Mutating a nanobody against the endodeoxyribonuclease RuvC

The binder, a nanobody, covered a surface of bacterial RuvC formed by β-strands, an adjoining helix and a loop carrying basic side chains. It reached this surface mainly through its CDR3 loop. All structures and binding effects here were model predictions, and experiments might show otherwise.

Target: MIILGIDPGSVITGYGVITKQGRHCKLIECGAIRTKSGQALPDRLKQIYDGLCQVIDTHKPEQVAIESMFAGRYPKAALTLGHARGVALLAVANRDLPVSEYAPREVKMAVVGVGAASKEQVQYMVRAILKLPRVPKPADAADAVAIALCHTQRTLGRI

Starting nanobody: EVQLQASGGGLVQAGGSLRLSCAASGRISDDYEMAWFRQAPGKEREFVTAIRWSDGSTSYTDSVKGRFTISRDNAKNTVYLEMNSLKPEDTAVYYCATVENYYGVIIRIAATYEYWGQGTQVTVSS

Predicted complex (target, then binder):
């Protein structure tokens, strides 16, 4: 079972591709799709879309996990994140892949065991669970892997 | 900041060989991965091969396995791409690129790479 985790962002979008066989998860690839903040919004969105399509076409995931969006106190930030998230969902939908959404507290609970975990604790646990030599960088990549790991725990018995 | 300079492109007949090089000007640590990508006219930039600086592990796209070899010279901060048994479909602009990689697996997604060299044209005539 190949799972893609996506951490959407307008400047940096993280992806994490893992495989789960029984209890064992292994990292296939993770990274960050980068855009430049000075570029026009349509160009940045195209880069995110094209990069995620490349990830999907390269690794052929069977399921996709994405962090759910929470509309907070910063409407412009929420709109910007919504654009990035929208193109990510479109890339997935164009491949007819099932998508599951997870709240940040769900991801923290699944990976660390406490919903109030720090980002650093999540990133450290990603390294430990997957037996990586170092914490993945950039942080967006580690966060995307954590989302994928969360999915494996929430869908245990369906894989 | 890393600056990359690719060279060695040219015109070659099908079945021929060519050697590309990519020299890095700037600090390169063991945490970097160096890769070659290529872009044919009207196509997206595609992964060709990469080498991890720390341990020399390599990966190749299927279409070049057995024909292309990536290697490194740590002292010169340079990677090489030996291209043998060249085919017209290998015609492209070849780019070298690099990214910090802390995971122990090769990164194949162009959008992830941080620093890019100028391309060098490889043309394979039939």

Residues were numbered sequentially along each chain, with no antibody numbering scheme. Every mutation lay in the binder's CDR3, and each variant was built on and compared with the template, the best design up to that point.

1. With Y102G, the binder's predicted hold on the target tightened. The tyrosine had rested against target R134 and K137, whereas glycine only grazed P133 and R134. Binder E100 gained a salt bridge to K137, and binder Y103 left K137, moving its hydrogen bond to the backbone of target C30. Removing the ring may have let these neighbours settle more favourably. Y102G entered the template.

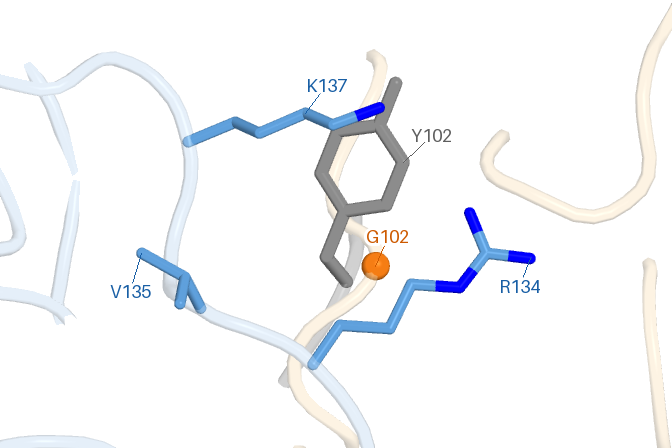
Y102G beside target R134, V135 and K137, with the old side chain gray, the new one orange and target residues blue. Here and below, any dashes link polar atoms that lie close in one sampled model; a bond that most other predictions lack is treated as absent in the text.

2. Of the template and the A111W + T112V variant, the template was by far the better predicted binder. A111 had lain against target I33, and T112 against target Y15 and G31. The variant could not be placed reliably on the target. Tryptophan may have been too bulky, or the threonine hydroxyl may have mattered, but the effects could not be separated.

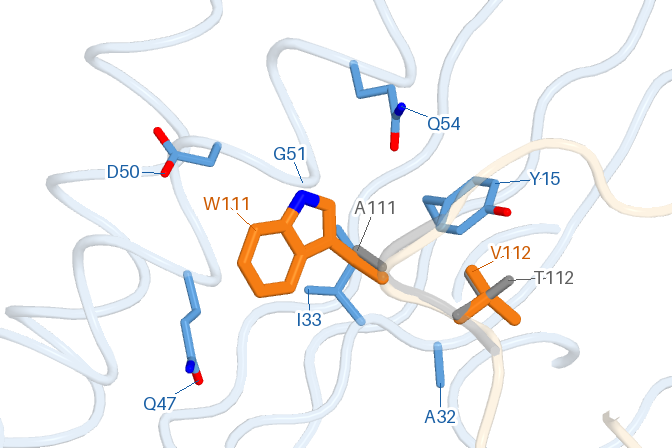
A111W + T112V with target Y15, A32, I33, Q47, D50, G51 and Q54.

3. When A110P was made, the binder was expected to bind about equally well. Alanine had only brushed Q54 on the target helix, and proline sat more fully against it. The loop apparently tolerated the rigid ring but gained little from it, and the template was unchanged.

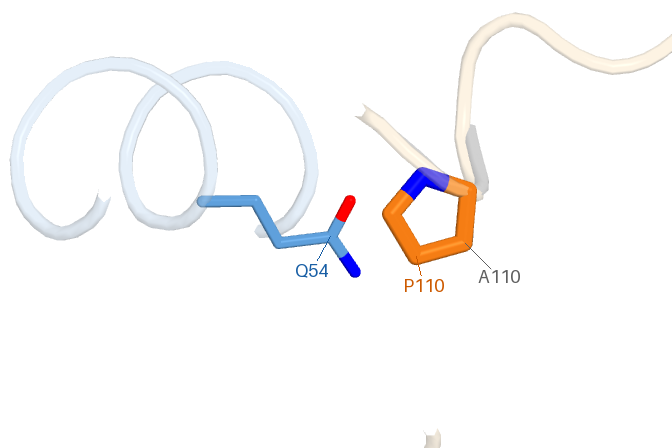
A110P next to target Q54.

4. With A111S, the modelled grip on RuvC loosened. Serine touched target I33 just as alanine had, but its hydroxyl showed no hydrogen bond to the target. A polar group beside this hydrophobic side chain probably gave up water without compensation. Alanine was retained.

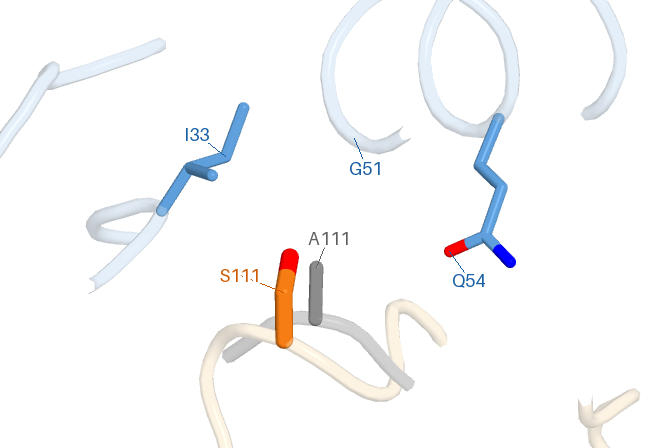
A111S among target I33, G51 and Q54.

5. Between the template and the A111V variant, the better predicted binder was the template. Valine kept the contact with target I33 and also reached G51 on the helix, so more contact did not mean a better design. Together with the serine result, this suggested a snug site suited to a small, nonpolar side chain.

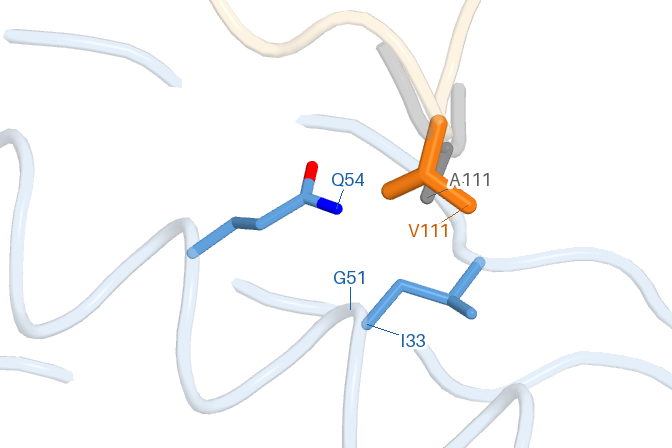
A111V among target I33, G51 and Q54.

6. If I107N was introduced, the binder was predicted to bind worse. Asparagine stayed against target E29, as isoleucine had, and added a hydrogen bond to target Y15. Binder E114 also met target R34. However, binder Y103 shifted toward target P133 and R134, losing L27, C30 and its hydrogen bond to the C30 backbone. That displacement probably outweighed the gains, and isoleucine stayed.

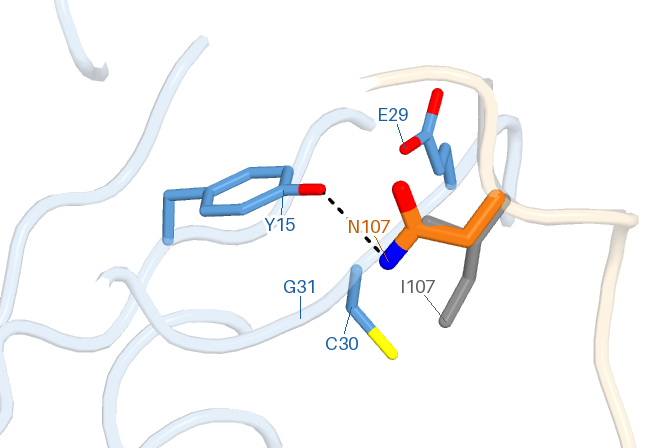
I107N with target Y15, E29, C30 and G31.

7. With T112M, the computed hold weakened sharply. Threonine had fitted against target Y15 and G31, but with methionine the model found no dependable arrangement of the complex. A residue facing glycine can lie very close to the target backbone, which perhaps left no room for a long side chain. The mutation was discarded.

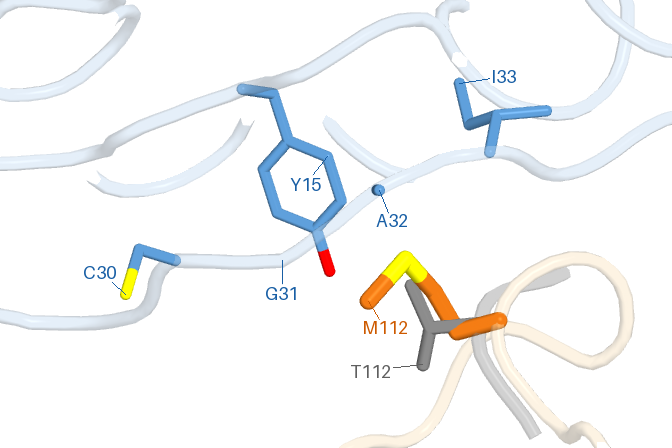
T112M beside target Y15, C30, G31, A32 and I33.

8. Of the template and the G102Y + I109S variant, the template was predicted to be much the stronger binder. G102 had made only slight contact with the target loop, while I109 had nestled among target Y15, Q54, V55 and T58. The variant's position on RuvC was uncertain. Since the starting design had docked with Y102, losing the hydrophobic isoleucine was the likelier cause, although I109S was not tested alone.

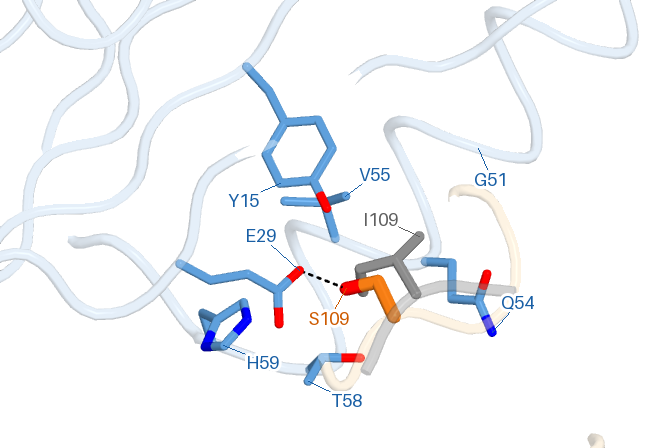
I109S with target Y15, E29, G51, Q54, V55, T58 and H59.

9. When Y103F + T112F was made, the binder was expected to bind far worse. Y103 had lain against target L27, C30 and P136 and hydrogen-bonded to the C30 backbone, while T112 had met Y15 and G31. No trustworthy complex emerged. The pair removed the tyrosine hydroxyl and put a large ring where methionine had already fared badly, so either mutation could have contributed. Neither was kept.

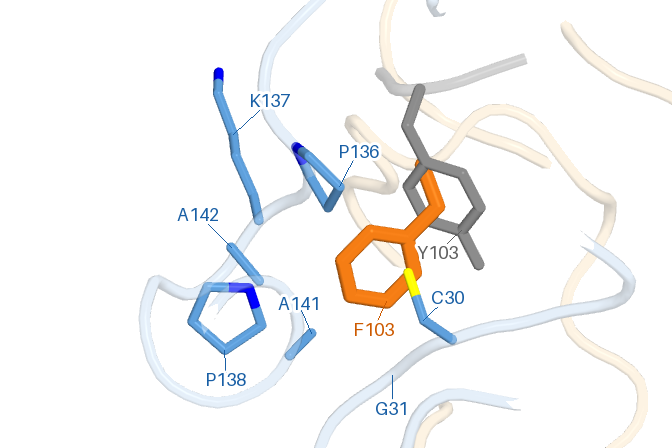
Y103F, with the variant laid onto the earlier design's pose, near target C30, G31, P136, K137, P138, A141 and A142.

10. With E114R, the predicted hold was essentially unchanged. Glutamate had only skimmed target R34, and arginine made no lasting contact with the target. Reversing a charge beside a basic residue might seem costly, but this side chain was probably exposed enough to turn away. The template kept E114.

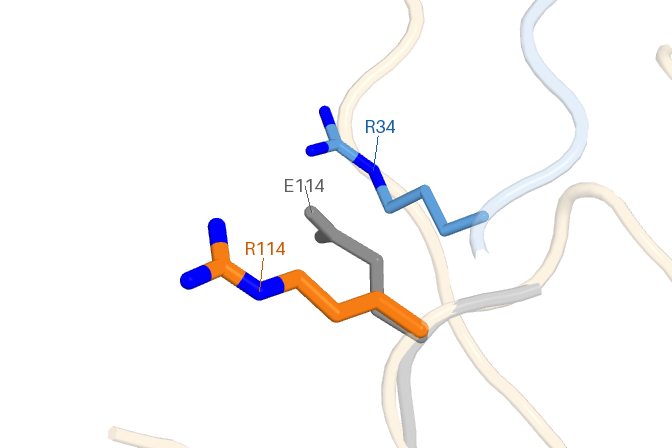
E114R near target R34.

11. Between the template and the R108T variant, the better predicted binder was the variant. Arginine had hydrogen-bonded to target E29 through the backbone and had formed no salt bridge. Threonine preserved that bond and added another to E29. A short hydroxyl-bearing side chain apparently suited this glutamate better than a long, flexible one of opposite charge. R108T was carried forward.

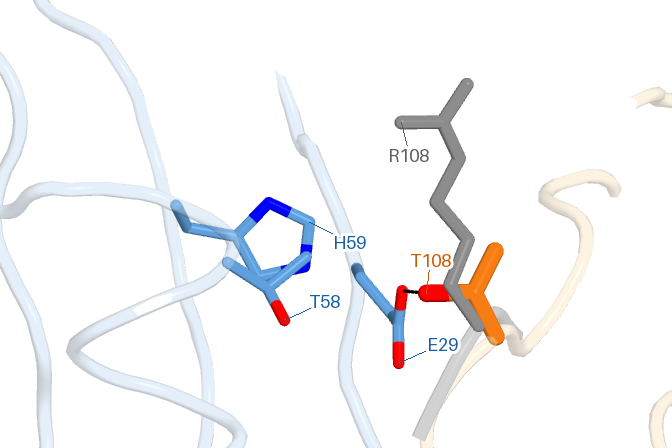
R108T with target E29, T58 and H59.

12. If V105S was introduced, the binder was computed to bind less well. Valine had leaned on target L27. Serine exchanged that contact for a hydrogen bond to the backbone of target I28, and binder T112 lost touch with target G31. The new bond evidently did not repay the lost nonpolar contact, and valine remained.

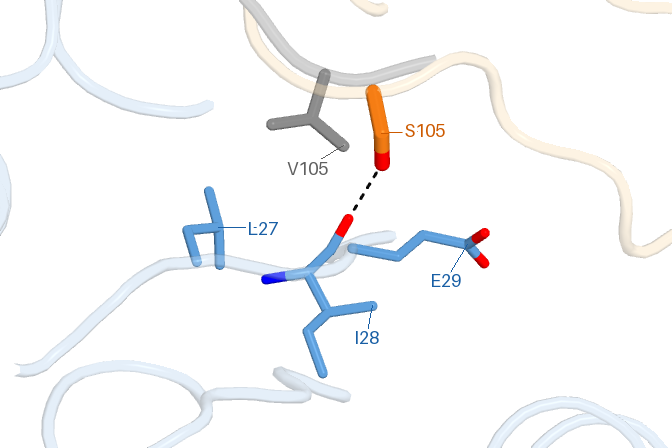
V105S beside target L27, I28 and E29.

13. With G102D + A110P, the modelled hold tightened. Where glycine had scarcely reached target R134, aspartate lay against it and formed a salt bridge, supplying a charge that neither glycine nor tyrosine offered. Proline again sat more fully against target Q54. Because A110P alone had made little difference on an earlier template, aspartate was the more plausible source of the gain, though it was never tested singly. Both mutations joined the template.

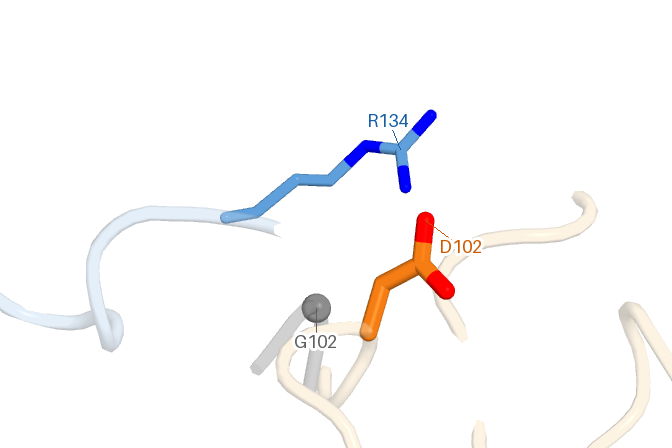
G102D next to target R134.

14. Of the template and the I109T variant, the template was the better predicted binder by a wide margin. Threonine kept the backbone hydrogen bond to target E29, added another bond to it, and still touched Q54 and V55, but it lost isoleucine's contacts with Y15 and T58. Binder A111 gained target G51, while binder T112 lost G31 and A32. The site between strand and helix appeared to need hydrophobic bulk that hydrogen bonding could not replace.

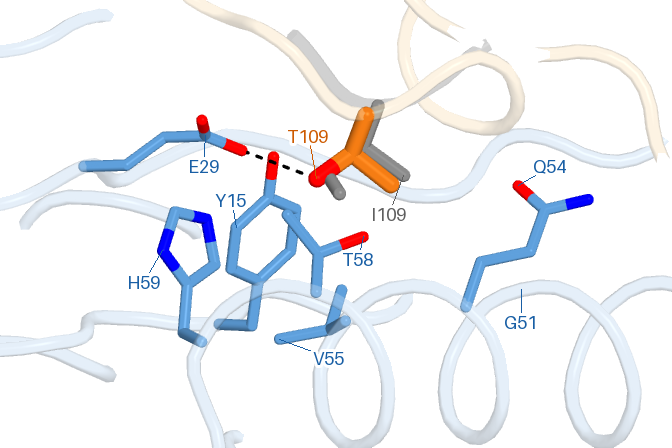
I109T with target Y15, E29, G51, Q54, V55, T58 and H59.

15. When A111V was made on the updated template, the binder was expected to bind worse. Alanine had touched target I33 and formed a backbone hydrogen bond to target Q54. Valine kept the first contact but lost the second, perhaps because its branched side chain nudged the loop away from the helix. Alanine again stayed.

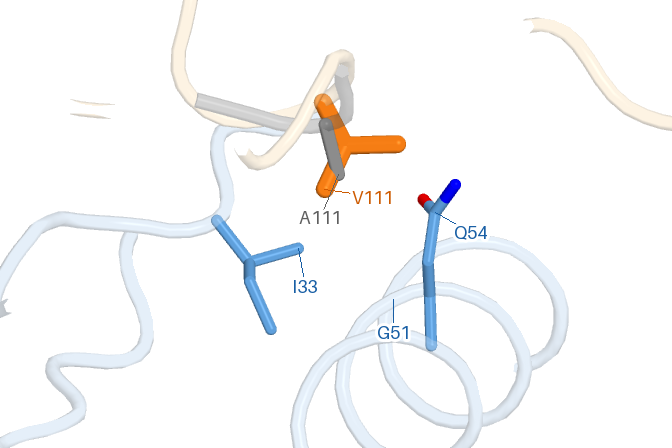
A111V in the updated template, among target I33, G51 and Q54.

The best design overall was variant 13, which carried Y102D, R108T and A110P relative to the start. It was predicted to bind far better than the starting nanobody, although confidence in its modelled interface was only moderate.

Final nanobody: EVQLQASGGGLVQAGGSLRLSCAASGRISDDYEMAWFRQAPGKEREFVTAIRWSDGSTSYTDSVKGRFTISRDNAKNTVYLEMNSLKPEDTAVYYCATVENDYGVIITIPATYEYWGQGTQVTVSS

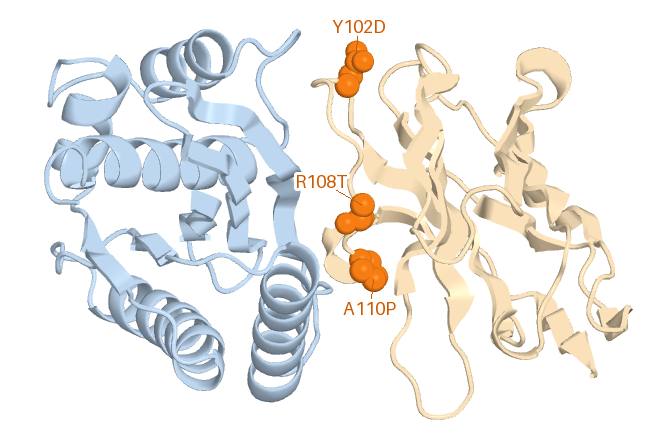
The whole final complex, with the target pale blue, the binder pale orange and side chains that differ from the start as orange spheres.

For this surface of RuvC, the predictions favoured a closely fitted CDR3 with a nonpolar centre. Binder position 109 called for isoleucine's bulk against target Y15, Q54, V55 and T58, position 111 for a small alanine against I33, and position 112 for a compact threonine against Y15, G31 and A32. Binder V105 and I107 were best left hydrophobic, and the preferred designs kept binder Y103 against target L27, C30 and P136.

Polar groups were favoured where they met charged target residues: threonine at 108 for E29, and acidic side chains at 100 and 102 for K137 and R134. Positions 110 and 114 appeared tolerant, even though E114 formed a salt bridge with target R34 in the final model. The changes to avoid were larger side chains at 111 or 112 and polar replacements at 105, 107, 109 or 111, even those that added a hydrogen bond.